The target was the HPr family phosphocarrier protein of Neobacillus vireti, a relative of the small proteins that relay phosphoryl groups during bacterial sugar uptake.

Target sequence: MIEKTFTIIDKDGIHARPAAILVSTVSKFKSEVIVEYKGKQVNLKSITSLMTLGAGEGDQIKVFVEGPDEEEAFQETEAVLKISSVVK

The starting design, a 94-residue minibinder with three helices: NEEEEEEEELDEIMEKVIIEVIEENKEEVKEAMKEIRKKFKDESPEKLKKRARDAALAILFLHAHKKLGDEVKDIKALERLFDRLEKVYKKYLN

Predicted starting complex, target first:
Amino acid sequence: MIEKTFTIIDKDGIHARPAAILVSTVSKFKSEVIVEYKGKQVNLKSITSLMTLGAGEGDQIKVFVEGPDEEEAFQETEAVLKISSVVK
Amino acid sequence: NEEEEEEEELDEIMEKVIIEVIEENKEEVKEAMKEIRKKFKDESPEKLKKRARDAALAILFLHAHKKLGDEVKDIKALERLFDRLEKVYKKYLN
């Protein structure tokens, strides 16, 4: 299991573009990818769940990745978050 | 040049798939927009409209990506698909 905390820097939080790309990217992996915000956990493979998370600029989210391909899944998840400028 | 011609051909394919996806998934989009408005009901009408549009775009993107399959694999291609989706969807809103 890999976990890391990220701080959101995007003024619109995890909006449609990064959310869609993130879900599309992680959905190809066998690992479970979970995002936690204020004690609420959502499956990153569910676009509707991600869109309802409500995390915004300045908030912290924690990403958990566990499974047979967790290293690759985590690396790709982090890459999308950073390339999309959602996080630092 | 060849790279620009290939990108134009992919854009055309993406646009055809996007239009198809919009038509095929109207009910799912409608239900998701309804759930978003319910979840964030205390926000301003402008914010709710933006959140509902975001949900529609995200859902339609996933369906379009599924139909395109191996033609859209990396982040650059995903970003291009989203750009195209946004342009086509804006046309449906107007």
């Amino acid at each position: 299991m890999i976990e890391k905390t990220f701080t959101i820097i995007d003024k619109d939080g995890i909006h449609a573009r990064p959310a869609a790309i993130l879900v599309s990217t992680v959905s190809k992996f066998k690992s479970e990818v979970i995002v936690e915000y204020k004690g609420k956990q959502v499956n990153l493979k569910s676009i509707t769940s991600l869109m309802t998370l409500g995390a915004g600029e300045g908030d912290q989210i924690k990403v958990f990745v566990e499974g047979p391909d967790e290293e690759e899944a985590f690396q790709e998840t982090e890459a999308v978050l950073k390339i999309s400028s959602v996080v630092k | 040049n060849e790279e620009e011609e290939e990108e134009e051909e992919l854009d055309e394919i993406m646009e055809k798939v996007i239009i198809e996806v919009i038509e095929e998934n109207k009910e799912e989009v409608k239900e998701a927009m309804k759930e978003i408005r319910k979840k964030f009901k205390d926000e301003s009408p402008e914010k709710l409209k933006k959140r509902a549009r975001d949900a529609a775009l995200a859902i339609l993107f996933l369906h379009a990506h599924k139909k395109l399959g191996d033609e859209v694999k990396d982040i650059k291609a995903l970003e291009r698909l989203f750009d195209r989706l946004e342009k086509v969807y804006k046309k449906y809103l107007n």

The target's site was mostly helical. It offered a largely nonpolar surface, including Ala16, Ala20, Ile21, Val23, Ile47, Met51 and Ile83, alongside serines, threonines and the positively charged Arg17 and Lys40. All structures and binding outcomes here were computational estimates, and none was measured. Each step made swaps in the working design, the best binder up to that point, and was compared with it.

## Step 1: positions 35 and 54

Glu35Arg and Asp54Glu left predicted affinity about the same. In the binder's first helix, Glu35 had only grazed target Thr48, and arginine found no steady partner. In the second helix, the longer Glu54 still rested against target Ala16 and added a hydrogen bond to its backbone. That bond brought no net gain, and the starting design was kept.

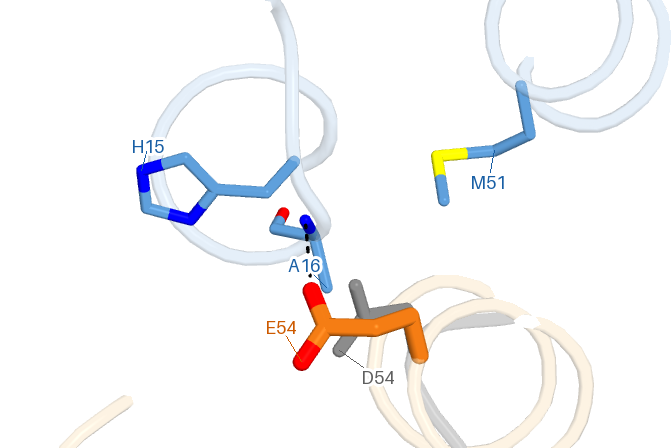
Asp54Glu near target His15, Ala16 and Met51, with the old side chain in gray, the new one in orange and target residues in blue. The close-ups each come from a single predicted structure, whose polar contacts are dashed; a bond that most other predictions lack is treated as absent in the text.

## Step 2: positions 51, 79 and 86

With Arg51Ala, Glu79Pro and Glu86Gln, predicted affinity was lower. Binder position 51 stayed in faint contact with target Met51. The two glutamates, both in the third helix, had formed salt bridges with target Arg17, and both bridges disappeared, although Pro79 still touched target Ile21. Losing them together may have mattered, as may proline's tendency to disrupt helices. The swaps were discarded.

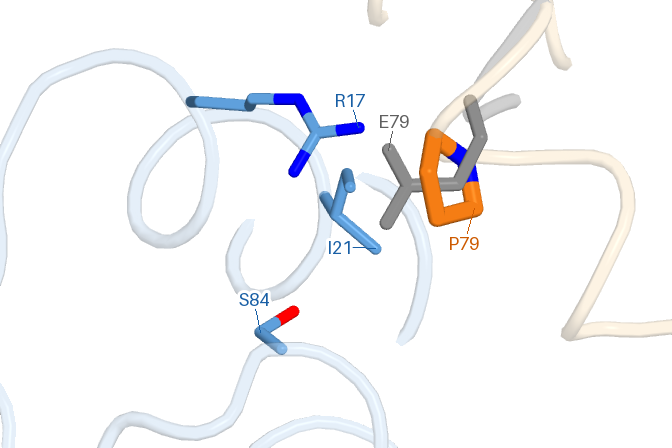
Glu79Pro beside target Arg17, Ile21 and Ser84.

## Step 3: positions 62 and 75

Leu62Val and Ile75Tyr gave a much higher predicted affinity. In the second helix, the smaller Val62 kept leucine's contacts with target Val23 and Ile47 but gave up target Ser24. In the third, Ile75 had lain against target Val80 and Ile83, whereas Tyr75 packed against target Ile21 and Ile83 and hydrogen-bonded to target Ser84.

Tyrosine's ring and hydroxyl plausibly suited this meeting of nonpolar and polar surface. Binder Ala55 and Ala58 also gained contact with target Met51, and binder Ile36 with target Thr52, suggesting a broader change in fit. Neither swap could be credited alone, and both entered the working design.

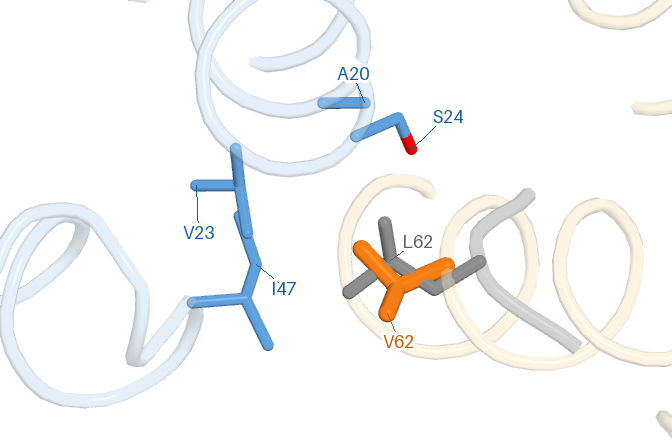
Leu62Val among target Ala20, Val23, Ser24 and Ile47.

## Step 4: positions 39, 54 and 57

After Lys39Asn, Asp54Leu and Leu57Tyr, predicted affinity was far lower. Asn39 removed a positive charge from beside target Lys40 and touched target Thr52. Leu54 kept aspartate's contact with target Ala16, while Tyr57 lost leucine's light touch on that residue.

Although a few contacts appeared elsewhere, binder Ile36 lost target Met51 and Thr52, and binder Phe40 lost target Gly54. The first helix may therefore have sat less snugly. None of these swaps was kept.

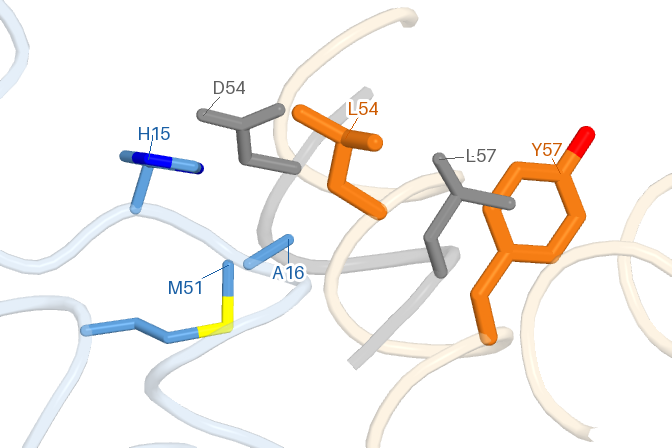
Asp54Leu and Leu57Tyr near target His15, Ala16 and Met51.

## Step 5: positions 65 and 86

His65Lys with Glu86Gln made little difference to predicted affinity. Lysine lay against target Ser24 as histidine had, and Gln86 replaced the salt bridge to target Arg17 with a hydrogen bond. A neutral polar partner thus seemed adequate here while the binder's Glu79 and Asp83 were still present. The working design stayed unchanged.

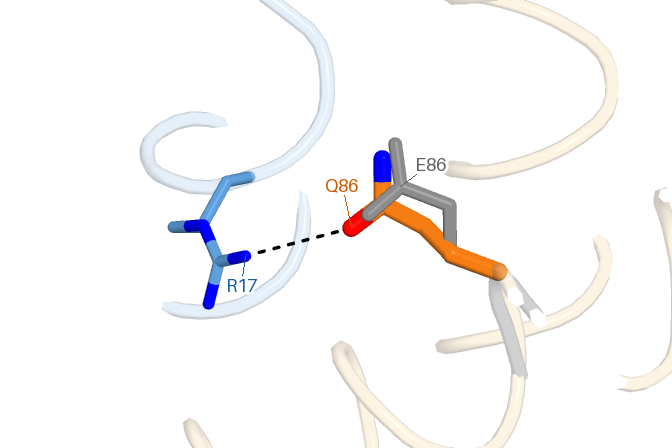
Glu86Gln beside target Arg17.

## Step 6: positions 40 and 57

Phe40Tyr and Leu57Phe produced a much lower predicted affinity. The binder's Phe40 had packed against target Thr52 and Gly54, but tyrosine only brushed them and target Met51. Phe57, like leucine, hardly reached target Ala16, and binder Ala55 lost its contact with target Met51. The added hydroxyl may have kept the ring at position 40 from settling, though the other swap could have contributed. Both were dropped.

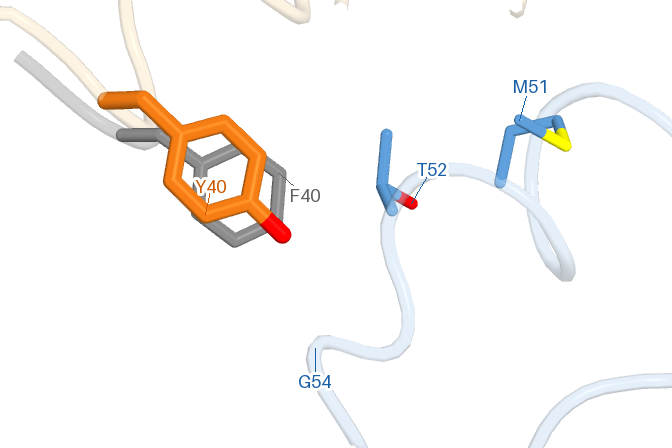
Phe40Tyr near target Met51, Thr52 and Gly54.

## Step 7: positions 75, 82 and 86

Tyr75Ile, Phe82Leu and Glu86Leu, all in the third helix, left predicted affinity far lower. Ile75 held none of tyrosine's contacts. Phe82 had covered target Ala16, Arg17 and Ala20, while the smaller leucine reached only Arg17. Leu86 could not form glutamate's salt bridge to that arginine. New hydrogen bonds elsewhere apparently did not compensate for three weakened positions on one helix, and the swaps were rejected.

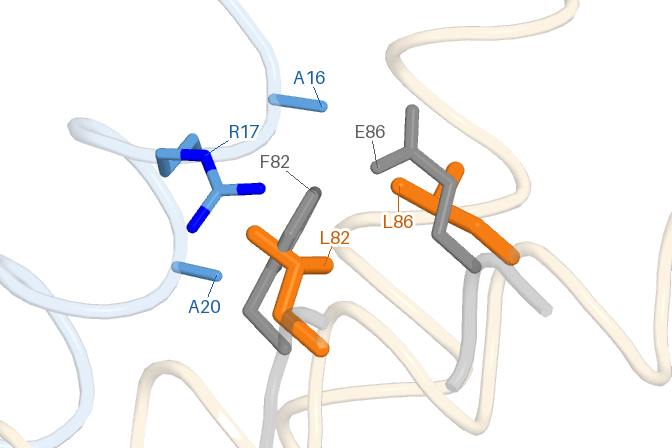
Phe82Leu and Glu86Leu beside target Ala16, Arg17 and Ala20.

## Step 8: positions 57 and 86

Predicted affinity was lower with Leu57Phe and Glu86Ala. Phe57 again only skimmed target Ala16, so its extra bulk added no packing. Ala86 lost the salt bridge to target Arg17 and, unlike glutamine, had no polar group to offer instead. That loss was a plausible cause, but Phe57 had also been present in step 6. Neither swap was retained.

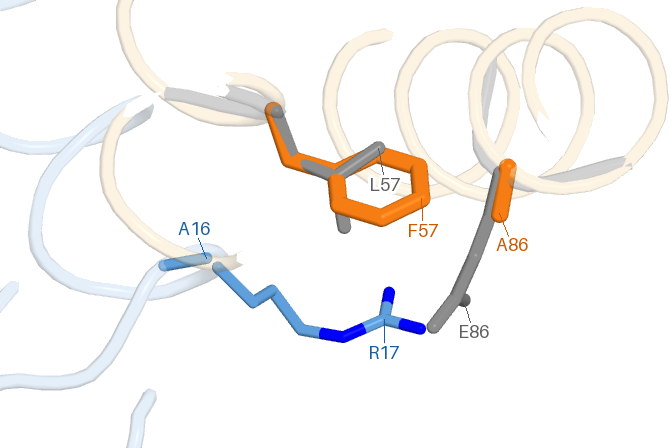
Leu57Phe and Glu86Ala near target Ala16 and Arg17.

## Step 9: positions 35, 39 and 61

Glu35Gly, Lys39Arg and Phe61His gave a higher predicted affinity. Gly35 gave up a marginal contact with target Thr48. Arg39 remained near the like charge of target Lys40, but added hydrogen bonds to the backbone of target Thr52 and Leu53, a role suited to arginine's several donor groups. His61 kept phenylalanine's contact with target Ala20 and lost target Ile21.

Elsewhere, binder His65 gained a hydrogen bond to target Ser24, binder Leu78 packed against that serine, and binder Ala58 reached target Ala16, while binder Phe82 lost target Ala20. The gain could not be assigned to one swap, and all three joined the working design.

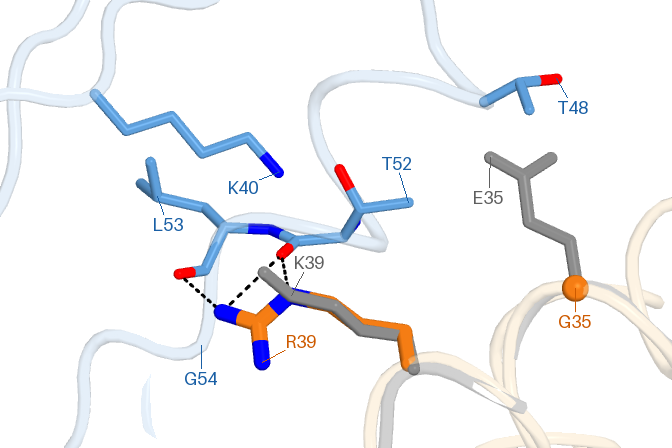
Lys39Arg and Glu35Gly near target Lys40, Thr48, Thr52, Leu53 and Gly54.

## Step 10: positions 35 and 76

With Gly35Lys and Lys76Glu, predicted affinity was essentially unchanged. Lys35 just reached target Thr48, where glycine had made no steady contact, and position 76 had no lasting partner with either charge. Glycine itself therefore seemed unnecessary at position 35, although the working design was left as it was.

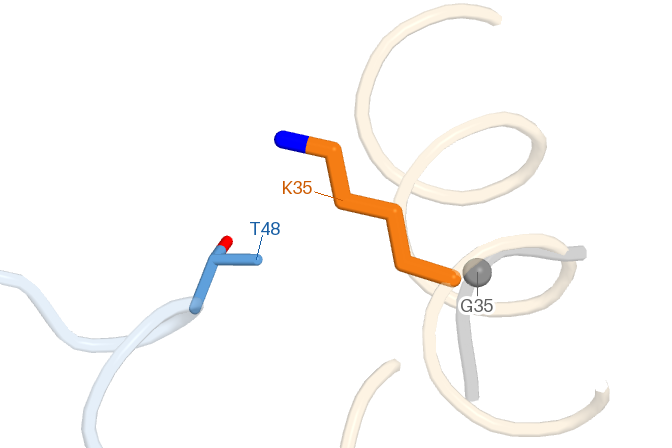
Gly35Lys near target Thr48.

## Step 11: positions 13, 37 and 79

Ile13Glu, Arg37Glu and Glu79Ser also left predicted affinity about level. The first two positions made no steady target contact before or after. Ser79 gave up the salt bridge to target Arg17 and the packing against target Ile21, but hydrogen-bonded to Arg17 through both side chain and backbone. Those bonds may have offset the losses. The swaps were not carried forward.

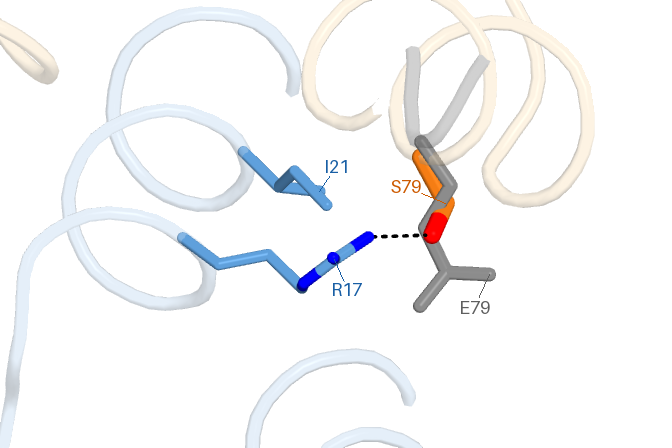
Glu79Ser beside target Arg17 and Ile21.

## Step 12: positions 39 and 51

Arg39Glu together with Arg51Phe resulted in lower predicted affinity. Glu39 replaced the like-charge pairing with a salt bridge to target Lys40 and touched target Thr52, but lost arginine's backbone hydrogen bonds. The binder's Arg51 had grazed target Gly54, whereas phenylalanine made no steady contact. An attractive new charge pair was thus no guarantee of improvement, and both swaps were set aside.

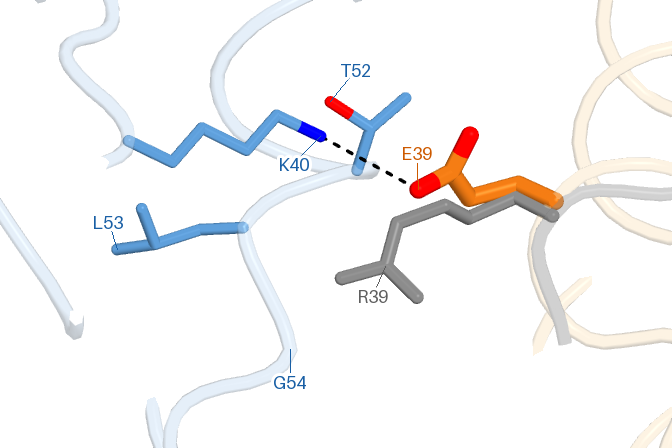
Arg39Glu near target Lys40, Thr52, Leu53 and Gly54.

## Step 13: positions 11, 39 and 63

Predicted affinity hardly moved with Asp11Glu, Arg39Lys and His63Lys. Positions 11 and 63 had no steady target contact in either form. Lys39 stayed near target Lys40 without arginine's backbone hydrogen bonds, and binder Glu79 lost its salt bridge to target Arg17. The contacts did not explain why these losses cost so little, but the result cautioned against crediting step 9 to arginine alone. The working design stood.

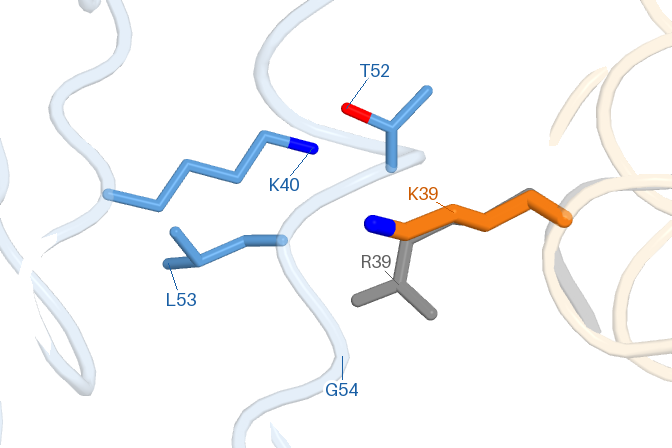
Arg39Lys near target Lys40, Thr52, Leu53 and Gly54.

## Step 14: positions 59, 75 and 78

Ile59Ser, Tyr75Gln and Leu78Tyr led to a far lower predicted affinity. Position 59 went from brushing target Ile47 and Thr48 to brushing only Ile47. Gln75 kept target Ile83 but lost target Ile21 and the hydrogen bond to target Ser84. The bulkier Tyr78 kept target Ile21 but lost target Ser24, as did the hydrogen bond from binder His65. Moving the ring one helical turn apparently could not reproduce the fit, and the swaps were discarded.

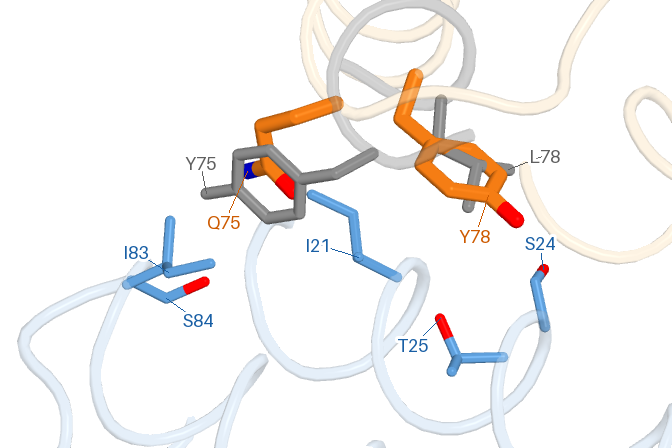
Leu78Tyr and Tyr75Gln among target Ile21, Ser24, Thr25, Ile83 and Ser84.

## Step 15: positions 26, 39 and 55

Lys26Pro, Arg39Glu and Ala55Met yielded about the same predicted affinity. Position 26 stayed out of steady contact, and Glu39 again traded backbone hydrogen bonds for a salt bridge to target Lys40. The longer Met55 kept alanine's contact with target Met51 and added target Thr48. Either that packing offset a cost of Glu39, or Arg51Phe had been the main liability in step 12. Nothing was carried forward.

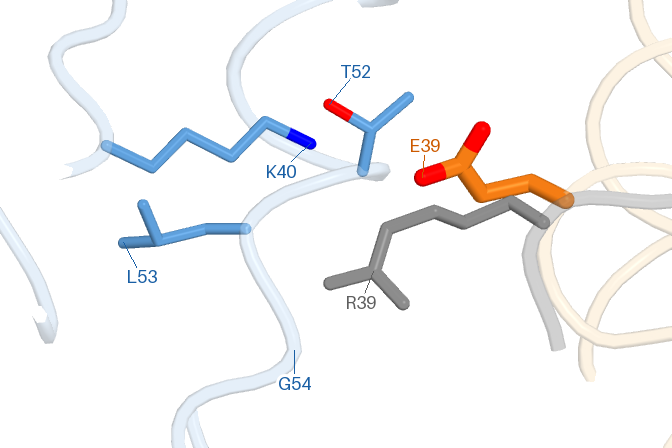
Arg39Glu beside target Lys40, Thr52, Leu53 and Gly54.

## Step 16: positions 54, 75 and 78

With Asp54Leu, Tyr75Trp and Leu78Ile, predicted affinity was much lower. Leu54 still touched target Ala16, as in step 4. Trp75 preserved packing against target Ile21 and Ile83 but lacked tyrosine's hydrogen bond to target Ser84, and Ile78 kept target Ile21 while losing target Ser24. A ring alone may not have sufficed at position 75, although either other swap could have shared the blame. All three were dropped.

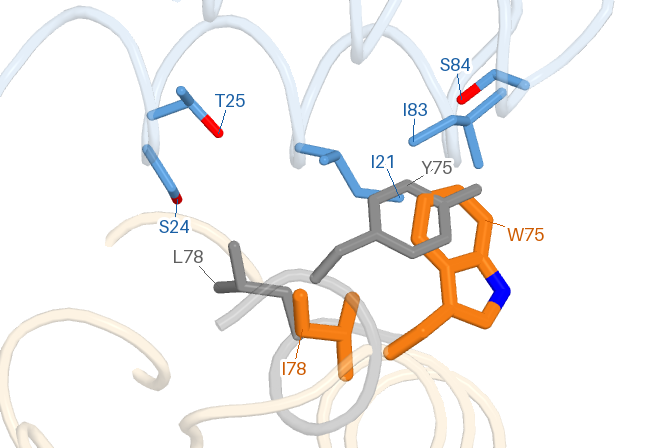
Tyr75Trp and Leu78Ile among target Ile21, Ser24, Thr25, Ile83 and Ser84.

## Step 17: positions 40, 75 and 79

Phe40Asp, Tyr75Leu and Glu79Val gave a far lower predicted affinity. The small, charged Asp40 lost the ring's packing against target Thr52 and Gly54. Leu75 merely grazed target Ile21, and Val79 exchanged a salt bridge and packing for faint contact with target Arg17 and Ile21. A new salt bridge from binder Lys50 to target Asp12 apparently could not make up for losses on two helices. The swaps were rejected.

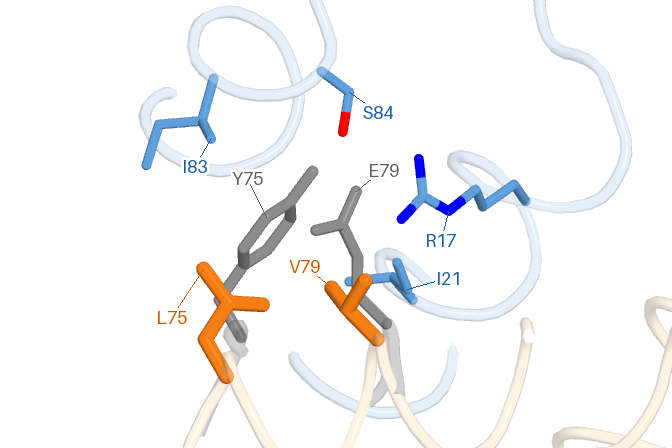
Tyr75Leu and Glu79Val near target Arg17, Ile21, Ile83 and Ser84.

## The final design and the target's preferences

The best design came from step 9 and carried Glu35Gly, Lys39Arg, Phe61His, Leu62Val and Ile75Tyr. Its predicted affinity was much higher than the starting design's, and its interface was modelled with confidence.

Final sequence: NEEEEEEEELDEIMEKVIIEVIEENKEEVKEAMKGIRKRFKDESPEKLKKRARDAALAILHVHAHKKLGDEVKDYKALERLFDRLEKVYKKYLN

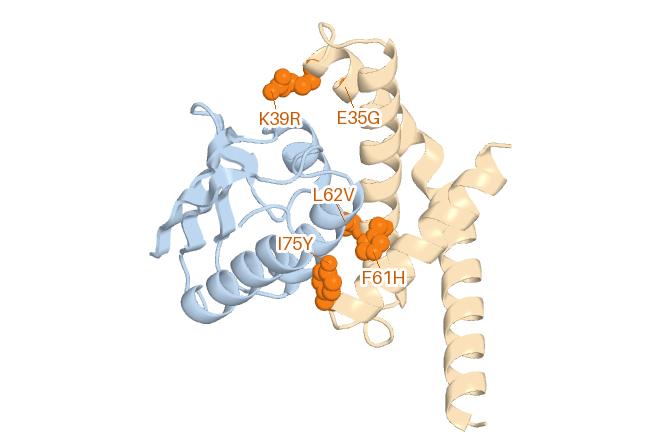
The whole final complex, with the target in pale blue, the binder in pale orange and side chains that differ from the start as orange spheres.

The predictions favored tyrosine at binder position 75, packing against target Ile21 and Ile83 and hydrogen-bonding to target Ser84, with leucine beside it at 78. They also favored phenylalanine at binder position 40, against target Thr52 and Gly54, and at 82, against target Ala16 and Arg17. Every design that replaced one of these had much lower predicted affinity, though always with other swaps present.

Between them, the binder's compact Ala55, Ala58 and Val62 met the target's nonpolar surface, while binder His61 and His65 faced target Ala20 and Ser24. Around target Arg17, the predictions favored acidic partners at binder positions 79, 83 and 86, tolerating serine at 79 or glutamine at 86 when it hydrogen-bonded instead. Binder position 39 accepted either charge in some combinations.

The changes to avoid, on this computed evidence, were replacing those aromatic residues, putting nonpolar side chains at binder positions 79 or 86, and introducing leucine at 54 or a ring at 57, where neither added packing.